# Editing an antibody against a Pantoea MafI immunity protein

The target was a MafI family immunity protein from Pantoea, possibly a single domain of it.

Target sequence: MDINDEIREFGEGLKDRLEPSLVDFALGYLGFSENVVAFETLCDHIADHDVVISKGEYTQVLKIVNDLGLEIDSRYTYINPEK

The site combined a helical surface around Lys55, Tyr58 and Leu62, an acidic patch at Asp48 and Asp50, and the stretch from Ile72 to the end of the chain. The binder was an antibody Fv, numbered here sequentially along its heavy and light chains.

Starting design: VH: DVQLQESGPSLVKPSQTLSLTCSVTGDSITEDPWSWIRKFPGNRLEYMGFVRKGGKTFYNPSLKSRISITRDTSKNQYYLDLNSVTTEDTATYYCANLQKGYWGQGTLVTVSA VL: DIVLTQSPATLSVTPGNSVSLSCRASQSVEVLLHWYQQKSHESPRLLIKYAKQLMSGIPSRFSGSGSGTDFTLSINSVETEDFGMYFCQQLFEKPFTFGGGTKLEIK

In silico complex, binder last:
């Protein structure tokens, strides 16, 4: 619903595969009204730590990209699901 | 302007390793995924794999242990090695950046005794 | 792998008429579908990215539509330079598979 809630929900769902402190660091940007930075940091962590995400999680990524007015770029192509 | 150019042998014997270079000018290969794609006779395109930031790779499972994609960021080049080739590997090979829509001109590699 | 089925395999058209090319995915790829044109002896040319976004330098007679599993490339008033092969590609799930292509030829 709210874009910050969307980003938080996505980030919290990663804590079983990504060190919770890395997730909390990224989500901390929401407290500074830096929702683009928060989301981009989460995506960078996914790529840097070889986190595998589900098709449902990738759908969340695409929705957040759209809601933030971002373009789909190479940052997001790193984290798309594999077969 | 960004340009990609494939180079390497046009004829390779069965059981040998097919080795190609993609030279990129006008953009750095460091950050994006950079891909290899091939087109078989009969117009069938096959996605082969990519190399991305950190030298990390993805390989199409159809190619399994036969494929290796590497890069040299100091030369702004990335490479394809396909080992144990057969005549079924005869194709036009392309390097590409799919996000930005950049493709090389393609190079035909024929695998023949 | 996600299978992309393009139809028709061959489409014959008189220049000036309009056509639509179909690409159907075996599962949802959201909007992560590219359309390419490939003329003889040339590399693929990206026409449309992400289902609907016309690439810079591509004539406005080209347009894309669809999401999920059913996608269409439309060409209004086909010109002689438009004849060649057209491919779709999905970028939702690795490996990023291609359709079998549609050949657009003069009637």
């Amino acid at each position: 619903m709210d874009i910050n809630d969307e980003i938080r929900e996505f980030g919290e769902g990663l804590k079983d595969r990504l060190e919770p402190s890395l997730v909390d660091f990224a989500l901390g940007y929401l407290g500074f009204s830096e929702n683009v930075v928060a989301f981009e940091t989460l995506c960078d962590h996914i790529a840097d730590h070889d986190v595998v995400i589900s098709k449902g999680e990738y759908t969340q990524v695409l929705k957040i990209v759209n809601d933030l007015g971002l373009e789909i770029d190479s940052r997001y192509t790193y984290i798309n699901p594999e077969k | 302007d960004v340009q990609l150019q494939e180079s390497g042998p046009s004829l390779v014997k069965p059981s040998q390793t097919l080795s190609l270079t993609c030279s990129v000018t006008g953009d750095s290969i460091t950050e994006d995924p950079w891909s290899w794609i091939r087109k078989f006779p009969g117009n069938r395109l096959e996605y082969m794999g990519f190399v991305r930031k950190g030298g990390k790779t993805f390989y199409n499972p159809s190619l399994k242990s036969r494929i290796s994609i590497t890069r040299d960021t100091s030369k702004n080049q990335y490479y394809l090695d396909l080992n144990s080739v057969t005549t079924e590997d005869t194709a036009t090979y392309y390097c590409a950046n799919l996000q930005k829509g950049y493709w090389g001109q393609g190079t035909l590699v024929t695998v023949s005794a | 792998d996600i299978v992309l089925t393009q139809s028709p395999a061959t489409l014959s058209v008189t220049p000036g008429n309009s056509v639509s090319l179909s690409c159907r995915a075996s599962q949802s790829v959201e909007v992560l579908l590219h359309w390419y044109q490939q003329k003889s002896h040339e590399s693929p040319r990206l026409l449309i990215k992400y289902a609907k976004q016309l690439m810079s330098g591509i004539p406005s007679r080209f347009s894309g539509s669809g999401s999920g599993t059913d996608f269409t490339l439309s060409i209004n008033s086909v010109e002689t330079e438009d004849f060649g092969m057209y491919f779709c590609q999905q970028l939702f799930e690795k490996p990023f598979t291609f359709g079998g292509g549609t050949k657009l030829e003069i009637k």

All structures and effects on binding described here came from computer prediction, with none measured at the bench. Each trial was built on the current lead, the best design up to then, and compared with it.

## Trial 1: heavy Lys56 to Gly

Changing heavy Lys56 to Gly in CDR-H2 gave a predicted loss. The lysine had formed a salt bridge with target Asp50, which glycine, lacking a side chain, could not replace. Heavy Asp32 also lost its hydrogen bond to target Ser74, though heavy Phe50 reached target Tyr78. The acidic patch seemed to favor a positive partner.

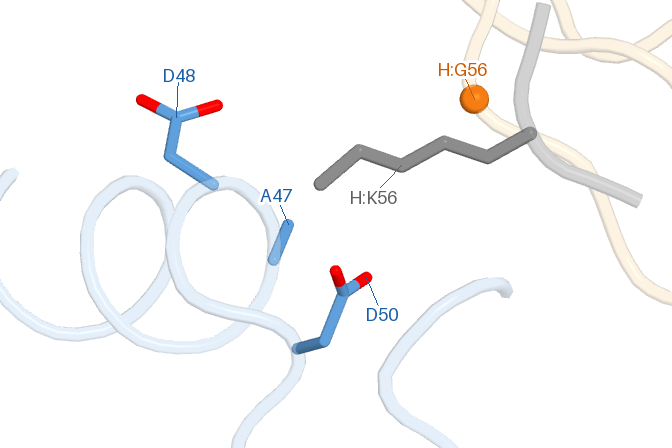
Heavy Lys56 to Gly near target Ala47, Asp48 and Asp50, with the old side chain gray, the new one orange and target residues blue. Here and below, any dashes link polar atoms that lie close in one sampled model; a bond that most other predictions lack is treated as absent in the text.

## Trial 2: light Phe92 to Ile

Light Phe92 to Ile, in CDR-L3, brought a large predicted loss. The ring had rested against target Lys55, Tyr58 and Leu62, and without it the antibody could not be placed reliably. Isoleucine is also hydrophobic, but its shorter, branched shape probably could not cover that surface.

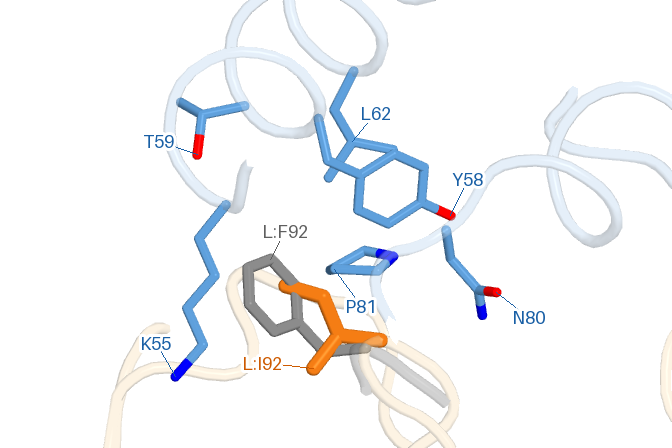
Light Phe92 to Ile, overlaid on the earlier pose, with target Lys55, Tyr58 and Leu62.

## Trial 3: light Leu32 to Tyr

With light Leu32 to Tyr, in CDR-L1, the predicted loss was large. Leucine had nestled against target Tyr58 and Leu62. The variant docked differently, its tyrosine only grazing target Arg8, Leu27 and Gly28, which suggested that the original spot had no room for a bulky ring.

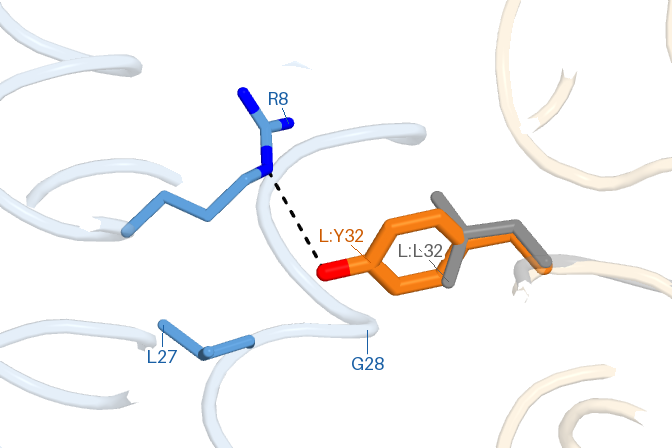
Light Leu32 to Tyr, with the old binder overlaid on the new pose, near target Arg8, Leu27 and Gly28.

## Trial 4: light Leu91 to Ser and Phe92 to Trp

Pairing light Leu91 to Ser with light Phe92 to Trp produced a large predicted loss. Leu91 had bonded to target Asn80 through its backbone, while Phe92 covered the helical surface. No dependable binding position emerged. Serine removed hydrophobic bulk and tryptophan may have crowded the helix, but their effects could not be separated.

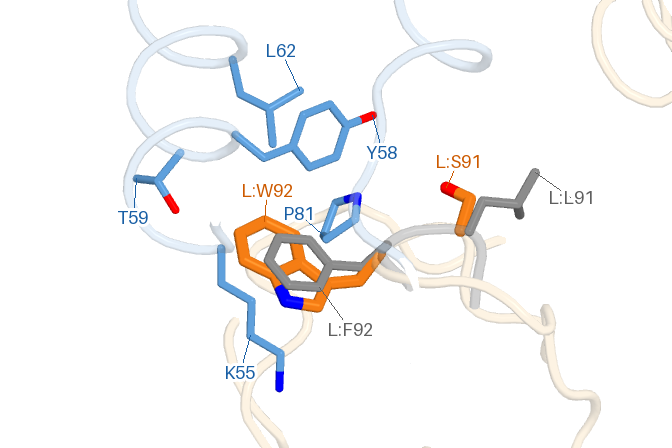
Light Leu91 to Ser and Phe92 to Trp, overlaid on the earlier pose, near target Lys55, Tyr58, Leu62 and Pro81.

## Trial 5: heavy Pro33 to Val

Heavy Pro33 to Val, in CDR-H1, yielded a predicted gain and became the current lead. Both residues leaned on target Tyr78, so the contacts did not explain the difference. Valine may have freed the backbone from proline's ring while keeping a small hydrophobic surface against the tyrosine.

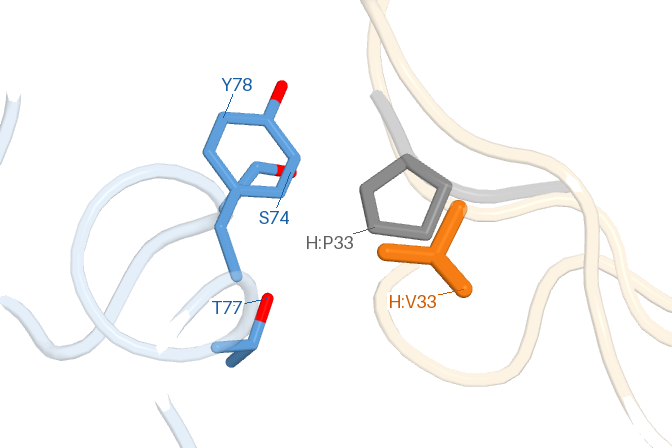
Heavy Pro33 to Val beside target Ser74, Thr77 and Tyr78.

## Trial 6: heavy Arg52 to Lys

Swapping heavy Arg52 to Lys in CDR-H2 led to a predicted loss. Arginine had hydrogen-bonded to the backbone of target Ala47 and lain against Tyr78, whereas lysine only brushed Ala47 and Asp50. New contacts formed elsewhere, but heavy Asp32 lost its bonds to target Ser74 and Tyr78. Since the charge was unchanged, arginine's reach and flat, hydrogen-bonding tip probably mattered.

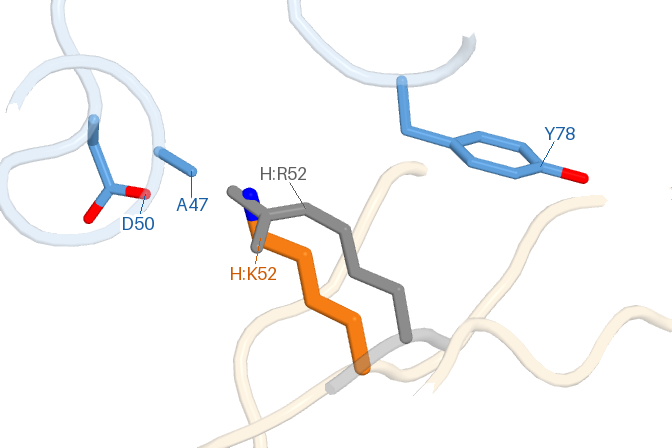
Heavy Arg52 to Lys with target Ala47, Asp50 and Tyr78.

## Trial 7: light Tyr50 to Trp and Phe96 to Met

Light Tyr50 to Trp and light Phe96 to Met together delivered a predicted gain, and both entered the current lead. In CDR-L2, tryptophan kept tyrosine's contact with target Ile72, added a hydrogen bond to that residue's backbone and reached Thr77. Its broader ring and NH donor plausibly suited this stretch.

In CDR-L3, methionine made only faint contact with target Asn80, where phenylalanine had packed. Nearby, light Lys94 gained hydrogen bonds to target Asn80 and the Tyr78 backbone but lost its salt bridge with Glu82. Neither edit was tested alone, so the credit belonged to the pair.

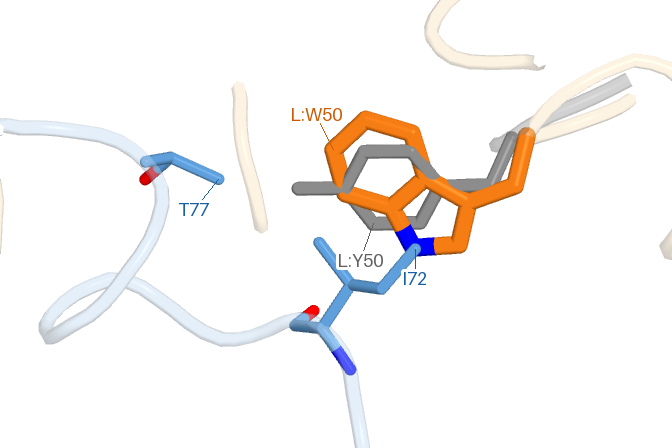
Light Tyr50 to Trp beside target Ile72 and Thr77.

## Trial 8: light Phe92 to Tyr and Lys94 to Ser

Combining light Phe92 to Tyr with light Lys94 to Ser caused a large predicted loss. Phe92 had covered the helical surface, and Lys94 had hydrogen-bonded along the target's tail from Tyr78 to Lys83. The variant's placement was uncertain. Either a hydroxyl pushed against the helix or a side chain too short for the tail could have been responsible.

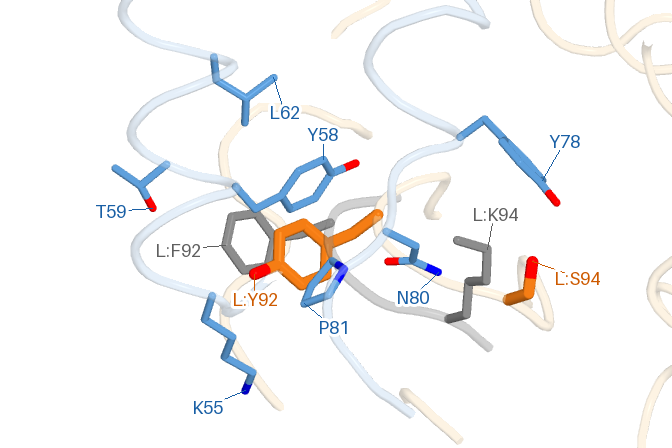
Light Phe92 to Tyr and Lys94 to Ser with target Tyr58, Leu62, Tyr78 and Asn80.

## Trial 9: heavy Gly54 to Lys

For heavy Gly54 to Lys, in CDR-H2, the result was a predicted gain, and the edit joined the current lead. Glycine had made no lasting contact, while lysine formed a salt bridge with target Asp48, probably extending the charge match along the acidic patch. Heavy Phe50 also settled against target Tyr78 as heavy Arg52 stopped packing there, and light Leu91 met target Thr77.

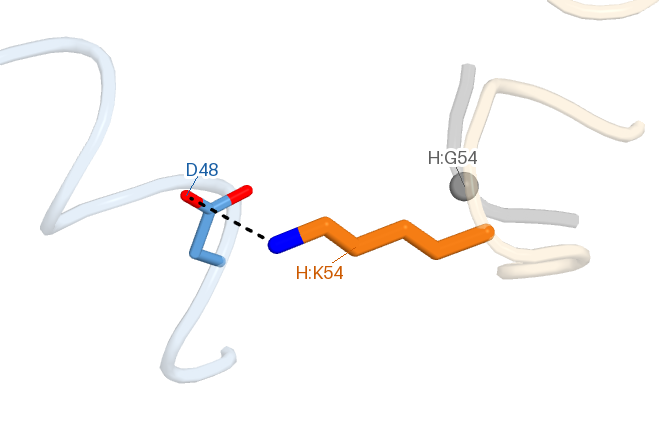
Heavy Gly54 to Lys with target Asp48.

## Trial 10: light Lys94 to Arg

Light Lys94 to Arg resulted in a predicted loss. Arginine kept the hydrogen bonds to the target's tail and added a salt bridge with Glu82, but no longer packed against Asn80. Light Leu91 and Met96 also came away from target Thr77 and Tyr78. The wider side chain may have cost more in fit than the salt bridge returned.

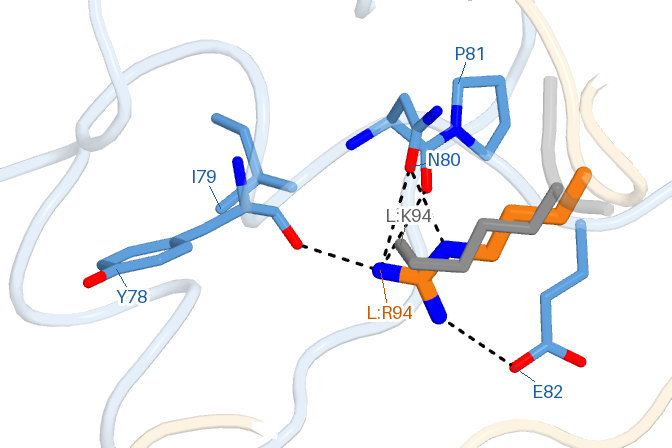
Light Lys94 to Arg along target Tyr78, Asn80, Pro81 and Glu82.

## Trial 11: light Leu32 to Ile and Lys94 to Pro

Light Leu32 to Ile together with light Lys94 to Pro came out as a large predicted loss. The complex could not be modelled with any assurance. Proline lacks both a backbone NH and lysine's long side chain, so it was unlikely to preserve the bonds to the target's tail. Isoleucine might also have fitted target Tyr58 and Leu62 poorly, leaving the cause unresolved.

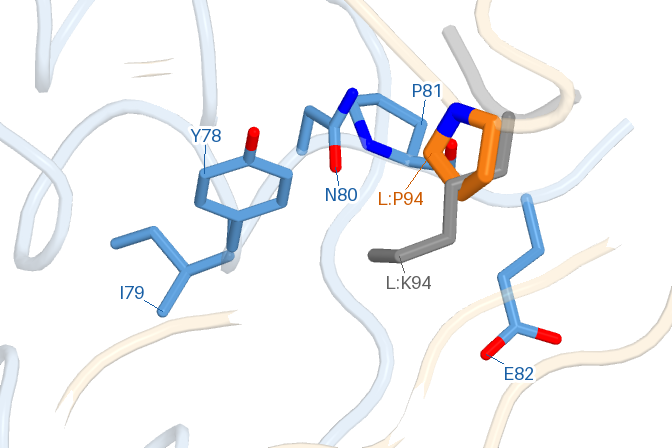
Light Lys94 to Pro, overlaid on the earlier pose, with target Tyr78, Asn80, Pro81 and Glu82.

## Trial 12: heavy Phe50 to Thr and light Val31 to Ala

Heavy Phe50 to Thr plus light Val31 to Ala gave a large predicted loss. The smaller residues gave up phenylalanine's packing against target Tyr78 and valine's faint touch on Ile72. Other contacts shifted, and heavy Asp32 and Gln99 lost hydrogen bonds to target Ser74 and Ile72. The missing ring was a plausible cause, though this pair could not establish it.

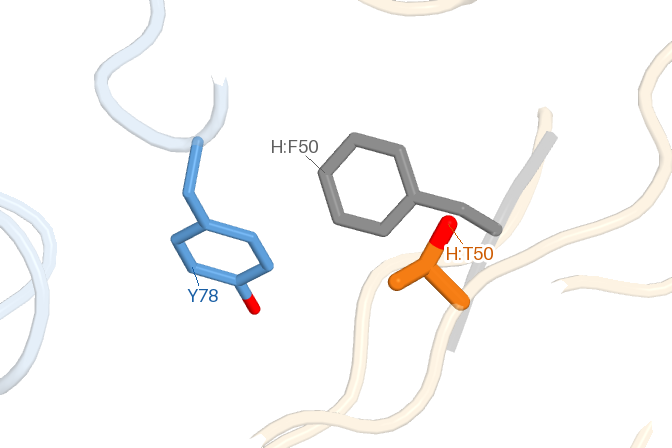
Heavy Phe50 to Thr near target Tyr78.

## Trial 13: light Met96 to Tyr

Changing light Met96 to Tyr registered a predicted loss. Methionine, by now lying against target Tyr78, gave way to a ring that contacted and hydrogen-bonded Asn80 instead. Other heavy residues picked up contacts with target Tyr78, but heavy Phe50 left it and light Leu91 left target Thr77. A flexible side chain may have accommodated these neighbors better.

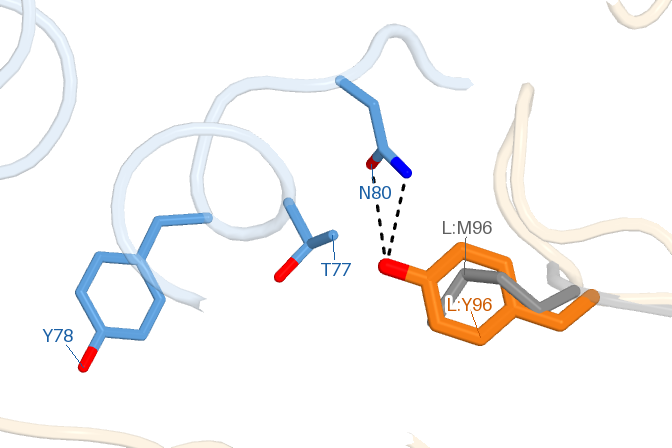
Light Met96 to Tyr with target Thr77, Tyr78 and Asn80.

## Trial 14: heavy Phe50 to Lys

The edit heavy Phe50 to Lys carried a large predicted loss. Lysine abandoned target Tyr78 and merely skimmed Lys83, while heavy Lys54 and Lys56 lost contacts with target Asp48 and Asp50. Positive charge had suited other CDR-H2 positions, but this one apparently needed a ring.

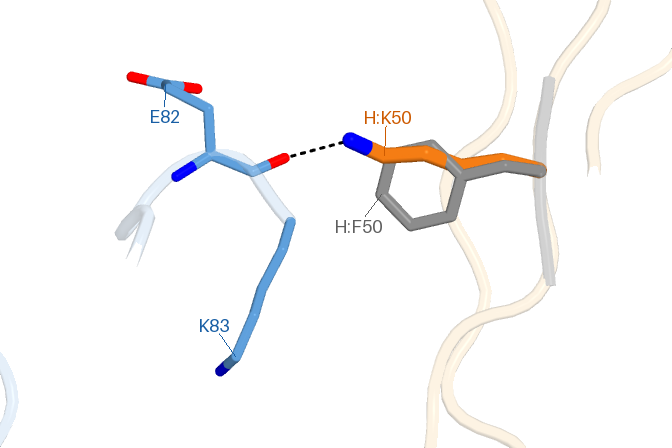
Heavy Phe50 to Lys, with the old binder overlaid on the new pose, near target Glu82 and Lys83.

## Trial 15: light Pro95 to Asn

Light Pro95 to Asn, in CDR-L3, ended in a large predicted loss. Neither residue held a lasting contact with the target. Among several shifts elsewhere, light Lys94 lost its bond to the target Tyr78 backbone and light Leu91 left target Thr77. Proline probably worked indirectly, holding the loop in shape.

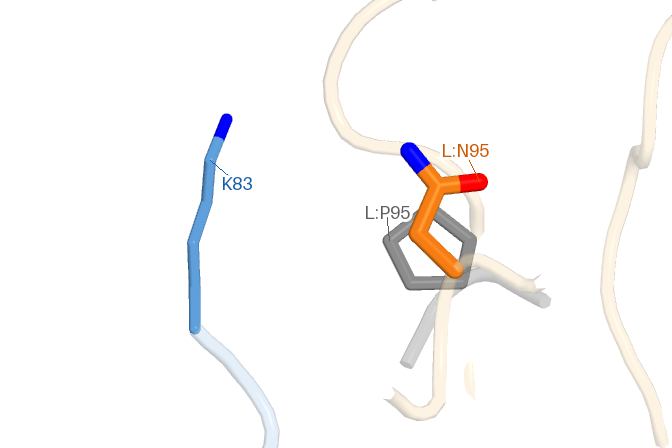
Light Pro95 to Asn near target Lys83.

## Trial 16: heavy Phe50 to Tyr

Heavy Phe50 to Tyr left predicted binding essentially unchanged, and the current lead kept phenylalanine. Tyrosine preserved the contact with target Tyr78, although heavy Lys56 stopped packing against target Asp50. Set beside threonine and lysine, this suggested that the ring mattered and a hydroxyl was tolerated.

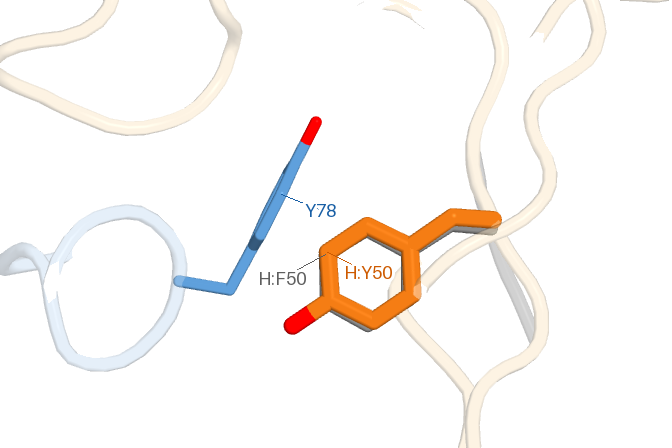
Heavy Phe50 to Tyr beside target Tyr78.

## Trial 17: heavy Phe50 to Tyr and light Phe92 to Leu

Joining heavy Phe50 to Tyr with light Phe92 to Leu produced a large predicted loss. No trustworthy arrangement of the complex was found. Because the heavy edit alone had been neutral, suspicion fell on leucine, which, like isoleucine, probably could not replace the flat ring against target Lys55, Tyr58 and Leu62.

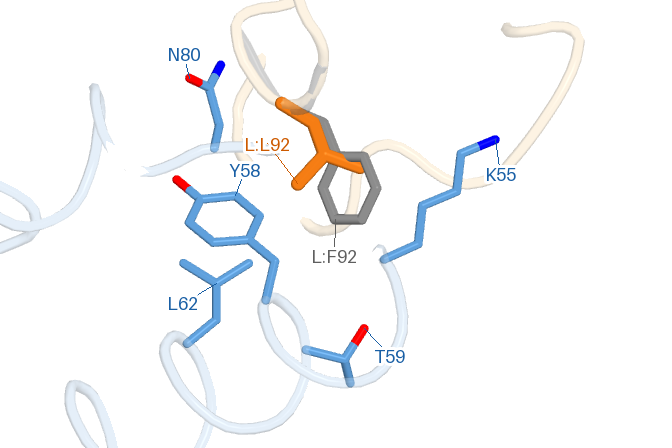
Light Phe92 to Leu, overlaid on the earlier pose, with target Lys55, Tyr58 and Leu62.

## What this target wants from a binder

The best design came from trial 9, carrying heavy Pro33 to Val and Gly54 to Lys, and light Tyr50 to Trp and Phe96 to Met. It showed a large predicted gain over the start, with a confidently modelled interface.

Final design: VH: DVQLQESGPSLVKPSQTLSLTCSVTGDSITEDVWSWIRKFPGNRLEYMGFVRKKGKTFYNPSLKSRISITRDTSKNQYYLDLNSVTTEDTATYYCANLQKGYWGQGTLVTVSA VL: DIVLTQSPATLSVTPGNSVSLSCRASQSVEVLLHWYQQKSHESPRLLIKWAKQLMSGIPSRFSGSGSGTDFTLSINSVETEDFGMYFCQQLFEKPMTFGGGTKLEIK

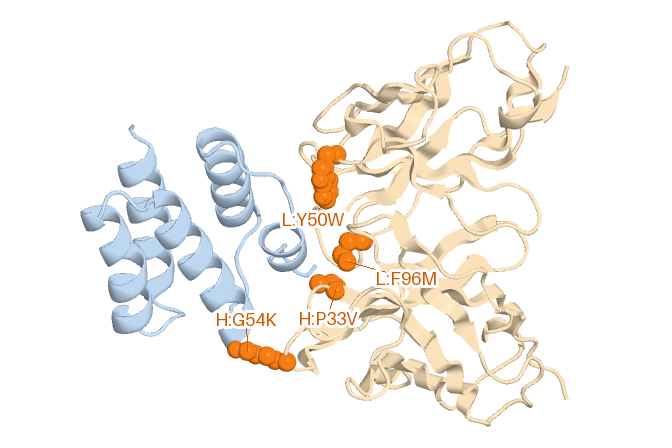
The whole final complex, with the target pale blue, the binder pale orange and side chains that differ from the start as orange spheres.

At target Tyr58 and Leu62, the predictions favored light Phe92 and Leu32. Every variant that altered either suffered a large predicted loss, though often alongside another edit. Along the target's tail, they favored light Lys94, apparently positioned by Pro95.

Around target Tyr78, they favored hydrophobic partners: heavy Val33, an aromatic ring at heavy position 50, and flexible light Met96. Light Trp50, introduced together with that methionine, supplied a broad ring and a hydrogen bond at target Ile72. At target Asp48 and Asp50, they favored heavy Lys54 and Lys56, with heavy Arg52 beside target Ala47.

The predictions argued against removing the rings at heavy position 50 and light position 92, stripping the charge from heavy Lys56, or loosening CDR-L3. They also warned against treating arginine and lysine as interchangeable, or accepting a new polar bond at the expense of the packing around it.